Student: How does a small helical binder hold on to a surface that mixes greasy side chains with charges of both signs and exposed loop backbone? That is the problem posed by this site on a phosphatidylinositol kinase, or possibly one domain of it, from a Planctomycetota bacterium.

The target sequence is: MRRGRVLRRDREAGILEETTMGFRFTYTDDYLRDPTMPAISLTLPKRPGPYLATKLFPCFIALLAEGALAEIQCRTLRLDERDYFGRVLATCGGDVIGSLRVEALP

The starting 63-residue minibinder is: SEELKIRIIEAEEIETILKSYYRYFKARAKSNPKAAEYARVLKDFIEDLDDELFELEVELDNQ

Folding the sequences together gives this model.
Amino acid sequence: MRRGRVLRRDREAGILEETTMGFRFTYTDDYLRDPTMPAISLTLPKRPGPYLATKLFPCFIALLAEGALAEIQCRTLRLDERDYFGRVLATCGGDVIGSLRVEALP
Amino acid sequence: SEELKIRIIEAEEIETILKSYYRYFKARAKSNPKAAEYARVLKDFIEDLDDELFELEVELDNQ
């Protein structure tokens, strides 16, 4: 199953995983204990234990390119445009600015 | 704290739009000096906006 490391300002916030039933996001204990770091999304407050969803959490979909750039990226990288998680893992780990980054894990 | 949530949502929407333009110009920056200039300016703006967004997010968490 595919996985990514989620970072906020280069600080590891948690692990995002594909599951048989959808997706799972779990904050690390270190991130939860750090009062200087915020939740990664309004819909994912800092708490222990996993968040479970049947569809990829919207805050990660928001990281994706749209329109013509999305078409070019997907063609160039041989990605399925409808595989949002695959696109996040392939395009949101490096040279990405702003609040969140997702590094693919083996 | 509905006001903070609204401000966060608005800032996130603006940041998302700016990132789309940044990606467009960044992709062309190696061969086009004007595209490189636009990408740099957008990056600075996005970073400033992200600083504000971070502060709002921390404020919301402390409520």
């Amino acid at each position: 199953m595919r996985r990514g490391r989620v970072l906020r300002r280069d600080r590891e916030a948690g692990i995002l995983e594909e599951t048989t039933m959808g997706f799972r996001f779990t904050y690390t204990d270190d991130y939860l204990r750090d009062p200087t770091m915020p939740a990664i999304s309004l819909t994912l407050p800092k708490r222990p234990g996993p968040y479970l969803a049947t569809k990829l959490f919207p805050c990660f979909i928001a990281l994706l390119a749209e329109g013509a750039l999305a078409e070019i990226q997907c063609r160039t990288l041989r990605l399925d445009e409808r595989d949002y998680f695959g696109r996040v893992l392939a395009t949101c780990g490096g040279d990405v600015i702003g609040s969140l980054r997702v590094e693919a894990l083996p | 704290s509905e006001e903070l949530k609204i401000r966060i949502i608005e800032a996130e929407e603006i940041e998302t739009i700016l990132k789309s333009y940044y990606r467009y110009f960044k992709a062309r920056a190696k061969s086009n000096p004007k595209a490189a200039e636009y990408a740099r300016v957008l990056k600075d703006f996005i970073e400033d906006l992200d600083d504000e967004l971070f502060e709002l997010e921390v404020e919301l968490d402390n409520q």

Tutor: It has to cover the nonpolar patches while giving partners to any polar groups it buries. All structures and binding effects here come from computation, so none is an experimental finding. Each round is compared with the parent, the best design so far.

Student: What does F54N do, in the binder's second helix?

Tutor: Predicted affinity decreases sharply. Phe54 lies against the target's Arg8, Arg9, Met37 and Pro38, whereas the variant cannot be placed reliably. A small amide probably cannot replace a ring that covers both nonpolar residues and arginine side chains.

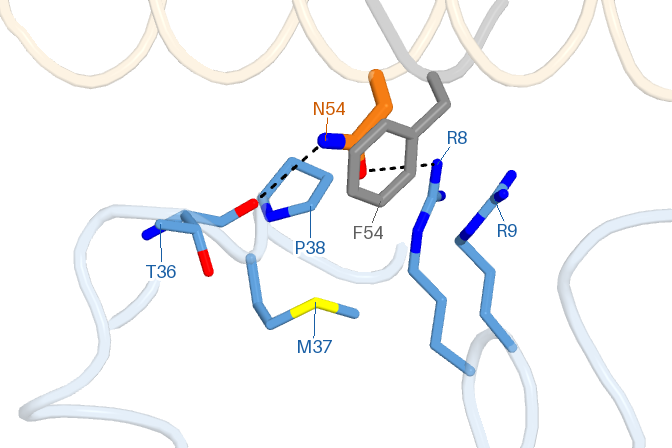
F54N beside target Arg8, Arg9, Met37 and Pro38, with the old side chain gray, the new one orange and target residues blue. The close-ups each come from a single predicted structure, whose polar contacts are dashed; the text goes by what most predictions agree on, which may be fewer bonds.

Student: And R23W, in the first helix?

Tutor: It brings a large increase in predicted affinity. Arg23 hydrogen-bonds to the backbone of target Leu63, while Trp23 rests against Leu64, Ala65, Glu66 and Leu69, a largely nonpolar patch that should suit an indole. The binder's Ser20 also gains a hydrogen bond to Glu66, and its Ala27 meets Leu69. Together these apparently outweigh the loss of binder Lys19's hydrogen bond to Ile97 and Asp50's salt bridges to Arg8 and Arg9. This becomes the parent.

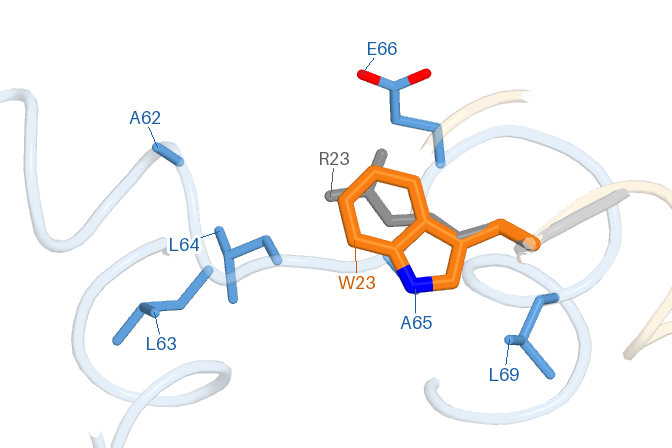
R23W near target Leu63, Leu64, Ala65, Glu66 and Leu69, with the old binder overlaid on the new pose.

Student: What about S20E, K26Y, V58Y and D61E together?

Tutor: Predicted affinity decreases greatly, and the pose becomes uncertain. In the parent, Ser20 bonds to target Glu66, Lys26 touches Leu69, and Val58 and Asp61 sit against Pro38. Repulsion from Glu66 or crowding at Pro38 is plausible, but no single mutation can be blamed.

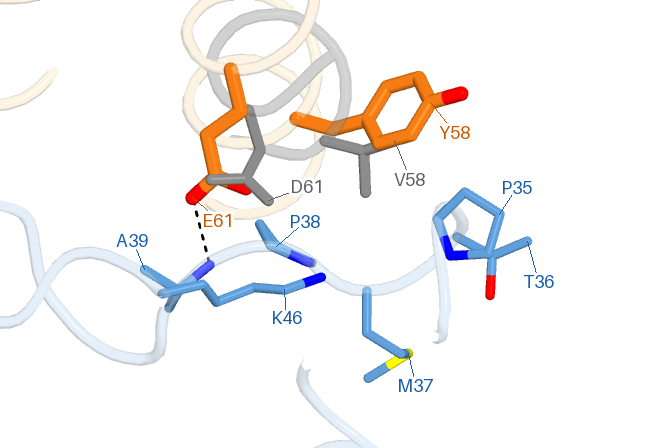
D61E and V58Y near target Pro35, Met37, Pro38 and Ala39.

Student: How does I9V fare?

Tutor: Predicted affinity is about the same. Ile9 leans on target Leu42, which the shorter valine only grazes, while binder Glu47 picks up contact with Ile97. The Leu42 contact seems to tolerate trimming, and the parent stays.

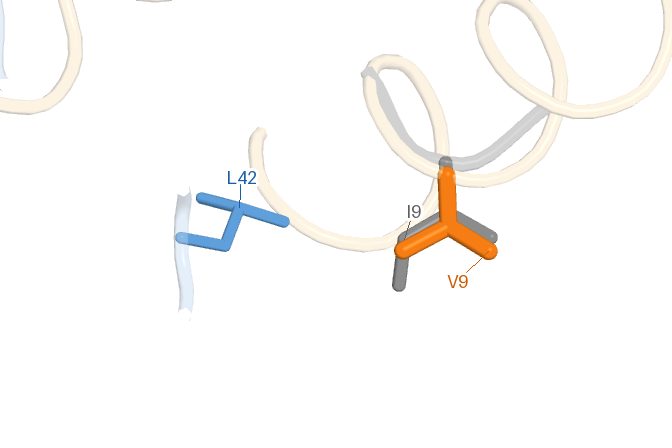
I9V beside target Leu42.

Student: What happens with K19Y?

Tutor: There is a steep decrease in predicted affinity. Lys19 lies along target Ile97; tyrosine keeps that contact and adds a hydrogen bond to its backbone. The contacts do not explain the loss, which shows that an extra bond guarantees nothing.

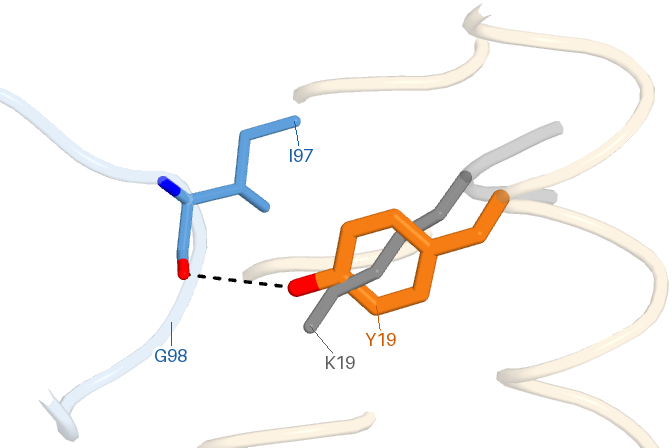
K19Y beside target Ile97 and Gly98.

Student: And Y22L, K26H, I46D and D51T?

Tutor: Predicted affinity decreases heavily, with no dependable pose. The parent's Tyr22 and Ile46 cover target Ile97, Lys26 meets Leu69, and Asp51 pairs with Arg9. Putting a carboxylate against Ile97 while removing a salt bridge could well be costly, though the effects cannot be separated.

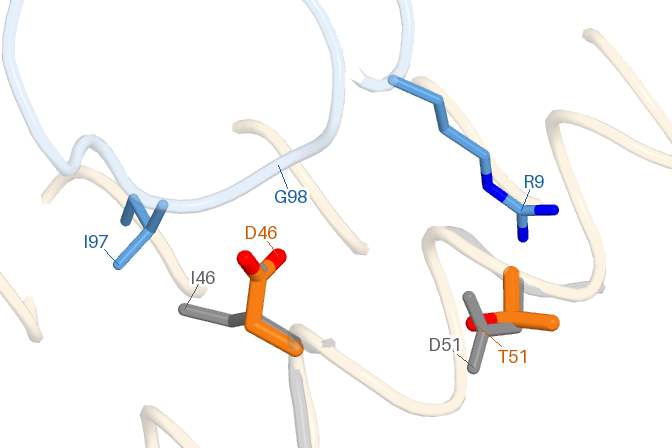
I46D and D51T near target Arg9, Ile97 and Gly98, with the variant overlaid on the parent's pose.

Student: What comes of I8L, K19R, R28W and N62L?

Tutor: Predicted affinity hardly moves, so the parent stays. Arg19 keeps the contact with target Ile97 and bonds to its backbone, as tyrosine does, so perhaps this position prefers a flexible, positive chain. Leu8 loosens contact with Leu42, Trp28 loses a faint touch on Ala68, and Leu62 gives up a hydrogen bond to Pro35's backbone. Gains elsewhere, including a bond from binder Trp23 to the Leu64 backbone, may compensate.

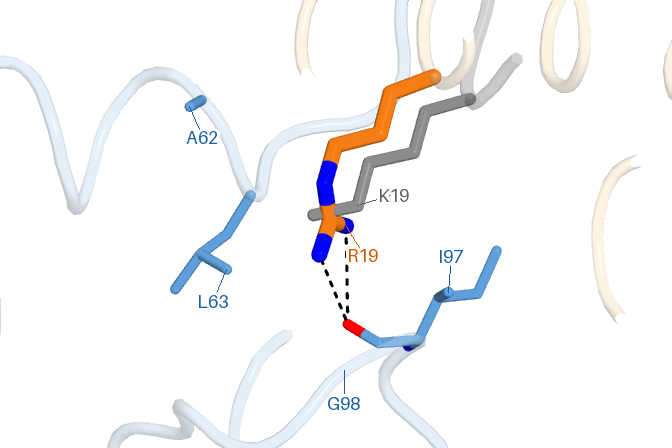
K19R near target Ala62, Leu63, Ile97 and Gly98.

Student: What does Y22W do?

Tutor: Predicted affinity decreases markedly. Either ring touches target Ile97, but with tryptophan the binder's Ser20 loses Glu66 and its Ala27 loses Leu69, although Asp50 regains Arg8. The extra bulk may shift the first helix.

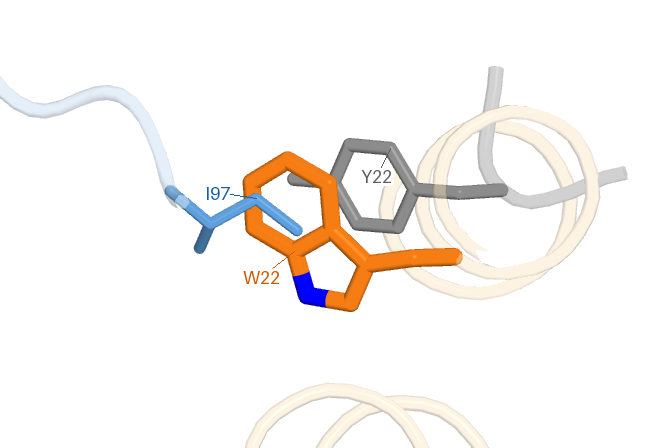
Y22W beside target Ile97.

Student: And S20R with E47Q?

Tutor: Predicted affinity increases, making this the new parent. Arg20 turns serine's hydrogen bond with target Glu66 into a salt bridge. Glu47 only brushes Ile97 and Gly98, whereas Gln47 settles on Gly98 and bonds to its backbone. Unlike a carboxylate, an amide can donate as well as accept hydrogen bonds, which may suit this loop. Either mutation or both could be responsible.

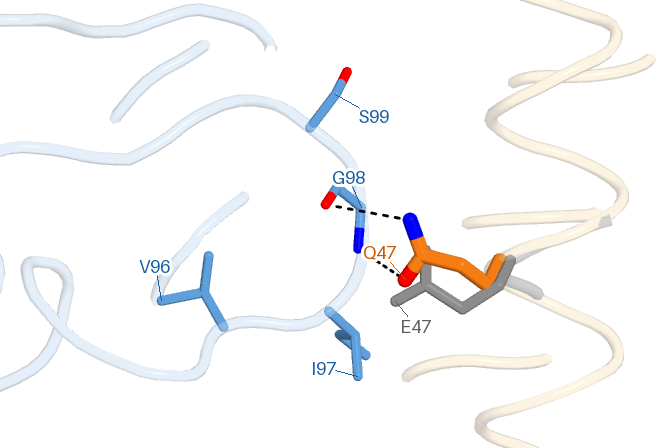
E47Q beside target Val96, Ile97, Gly98 and Ser99.

Student: How about K5R, T16H, Y22S and E57Q?

Tutor: This set increases predicted affinity and is carried forward. Arg5 grazes target Leu42 and His16 hydrogen-bonds to Glu66, where neither predecessor has a steady contact. Gln57 trades a salt bridge with Arg8 for a hydrogen bond and stays on Pro38, while binder Arg20 now lies against Glu66. Ser22 gives up most of tyrosine's contact with Ile97, so that ring seems dispensable here, but no one mutation can take the credit.

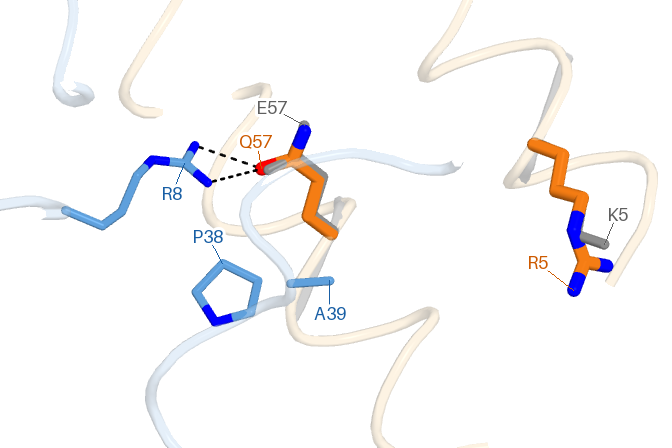
E57Q and K5R, with target Arg8, Pro38 and Ala39.

Student: What about R20M, A27G, Q47R and D51S?

Tutor: A large decrease in predicted affinity follows. Met20 touches target Ala65 instead of Glu66, and binder His16 loses Glu66 too. Gly27 no longer meets Ala68 and Leu69, Arg47 leaves Gly98, and Ser51 drops the salt bridge to Arg9. The damage may be spread across both helices.

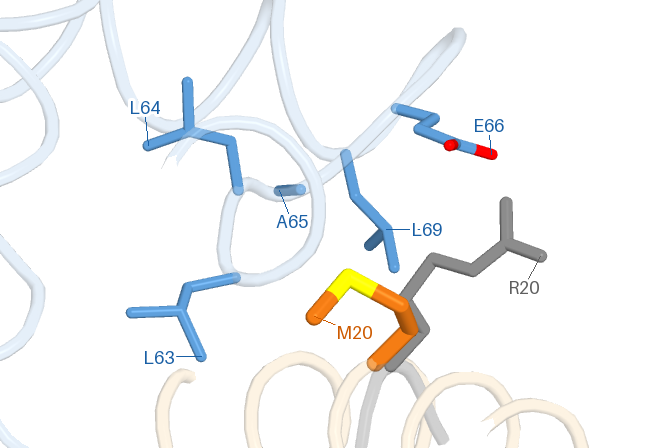
R20M near target Leu64, Ala65, Glu66 and Leu69, with the old binder overlaid on the new pose.

Student: And R20M with D50Y, F54Y and E55F?

Tutor: Predicted affinity decreases drastically, and no trustworthy pose emerges. The parent's Arg20 contacts target Glu66, Asp50 bonds to Ser99, Phe54 covers the patch around Met37, and Glu55 pairs with Arg9. Replacing the acids with rings probably leaves polar partners unsatisfied, but this says little about tyrosine alone at position 54.

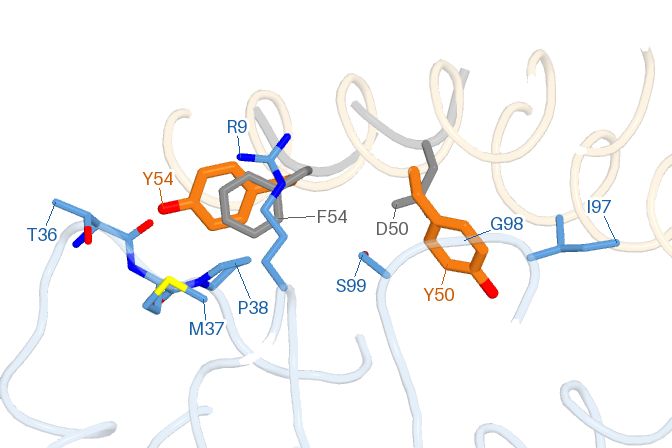
F54Y and D50Y near target Arg9, Met37, Pro38, Gly98 and Ser99, with the variant overlaid on the parent's pose.

Student: What do K26A and L60Y do?

Tutor: They leave predicted affinity essentially unchanged. Ala26 mostly loses lysine's contact with target Leu69, while Tyr60 makes fuller contact with Leu42 than leucine does, as does binder Arg5. The effects may cancel or simply be small, and the parent stays.

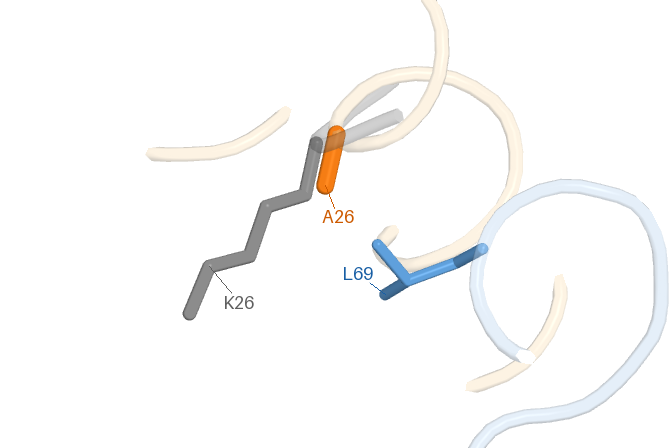
K26A beside target Leu69.

Student: And I8P with E15P?

Tutor: Predicted affinity decreases severely, and the pose is unresolved. In the parent, Ile8 rests on target Leu42 and Glu15 just reaches Gly98. Proline lacks the backbone NH that a helix needs, so distortion of the first helix is a likely cause.

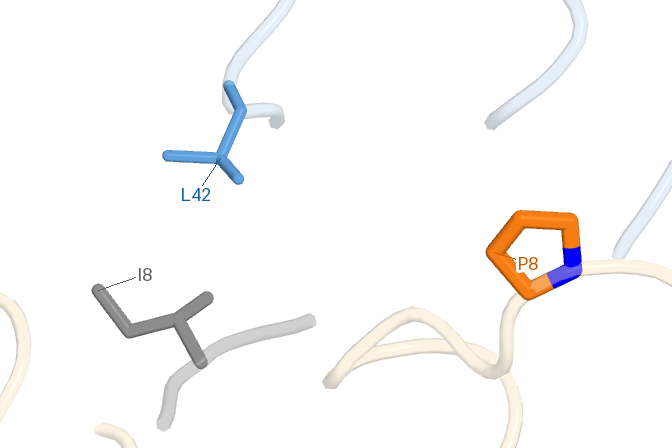
I8P near target Leu42, with the variant overlaid on the parent's pose.

Student: How do A27L and E55A fare?

Tutor: The decrease in predicted affinity is large. Ala27 nestles against target Ala68 and Leu69, yet the bigger leucine only skims Ala68 and Ile72, suggesting that it does not fit. Ala55 loses the salt bridge to Arg9. The binder's Lys26 and Gln47 also lose their contacts, though Asp50 pairs with Arg8 and Arg9. Either mutation could contribute.

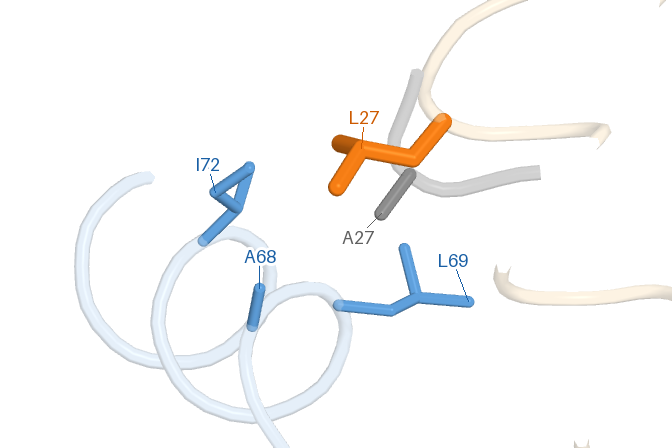
A27L near target Ala68, Leu69 and Ile72.

Student: What about K26A with K43R?

Tutor: Predicted affinity holds steady, and neither is kept. Arg43 preserves lysine's salt bridge to target Asp95 and its contact with Ile97. Ala26 again retreats from Leu69, suggesting that this contact matters little.

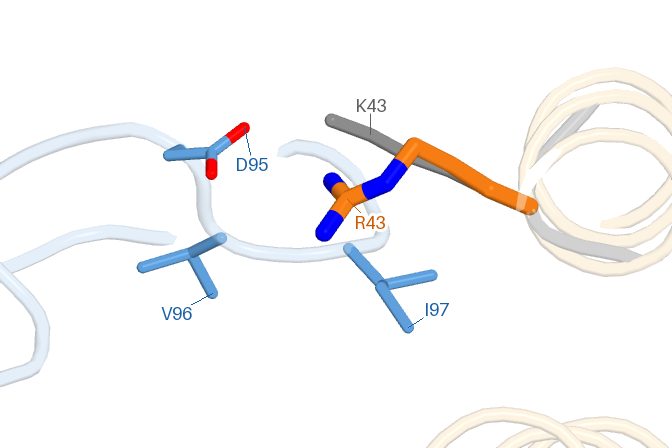
K43R beside target Asp95, Val96 and Ile97.

Student: And A11V, E37R, K43R and E52R?

Tutor: No appreciable change in predicted affinity results, so the parent stays. Binder positions 11, 37 and 52 have no lasting target contact before or after. Arg43 keeps Asp95 and Ile97 and adds a bond to the Val96 backbone, without evident benefit.

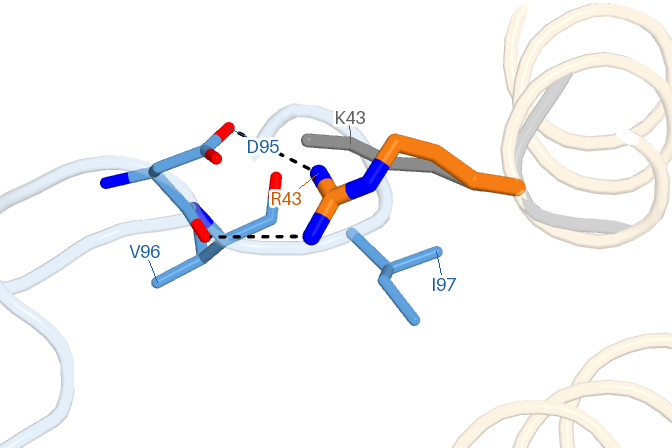
K43R with target Asp95, Val96 and Ile97.

Student: What does Y38R do?

Tutor: Predicted affinity stays level, and so does the choice of parent. Neither side chain at this binder position engages the target, which probably explains the indifference.

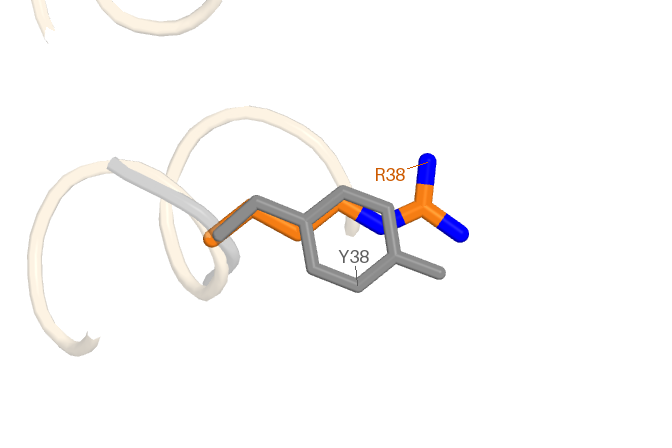
Y38R, with no target residue close enough to draw.

Student: And A27V with F54E?

Tutor: Predicted affinity decreases sharply, without a credible pose. Valine adds branching where Ala27 meets target Ala68 and Leu69, and glutamate removes the ring from Arg8, Arg9, Met37 and Pro38. A charge complementary to the arginines does not rescue this pair. Given F54N, losing the ring may be enough to explain it.

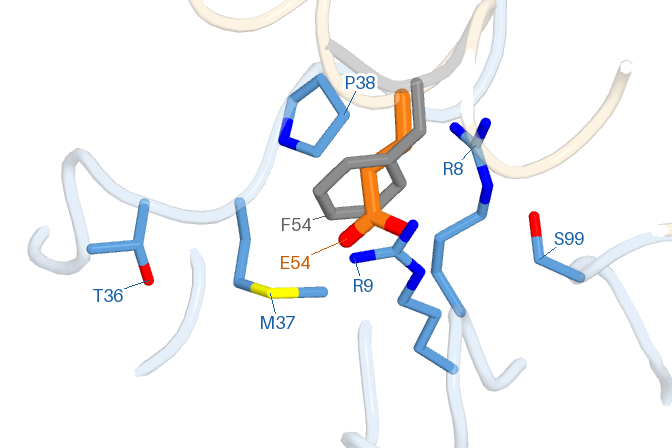
F54E near target Arg8, Arg9, Met37 and Pro38, with the variant overlaid on the parent's pose.

Student: Which design is best overall?

Tutor: The one carrying K5R, T16H, S20R, Y22S, R23W, E47Q and E57Q. Its predicted affinity is far above the start's, and its modelled interface is confident.

Its sequence is: SEELRIRIIEAEEIEHILKRYSWYFKARAKSNPKAAEYARVLKDFIQDLDDELFELQVELDNQ

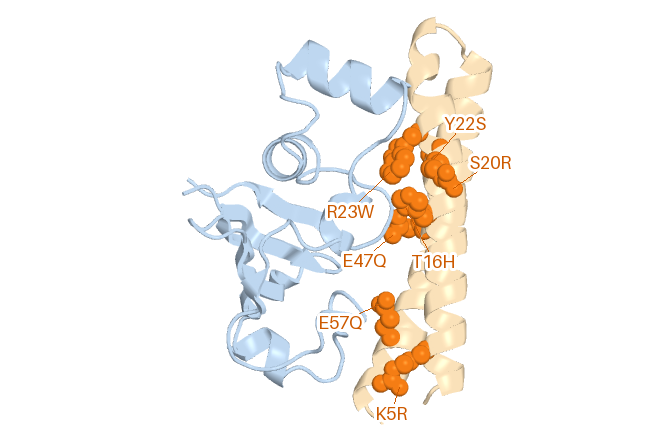
The final complex, with the target pale blue, the binder pale orange and side chains that differ from the start as orange spheres.

Student: So what does this target want from a binder?

Tutor: The predictions favor an aromatic anchor on each helix: Trp23 on the target's stretch from Leu64 to Leu69, and Phe54 on Arg8, Arg9, Met37 and Pro38. Single mutations support both. Between them, target Ile97 is covered by the binder's Ile46 and by long, positive chains at 19 and 43, the latter also pairing with Asp95.

On evidence from combined mutations, they also favor His16 and Arg20 facing target Glu66, an amide at 47 by Gly98, Asp50 at Ser99, acids at 51 and 55 by Arg9, and a small alanine at 27. Binder positions 9, 26 and 38 look tolerant. They argue against a polar replacement for Phe54, tyrosine at 19, tryptophan at 22 and prolines within the first helix.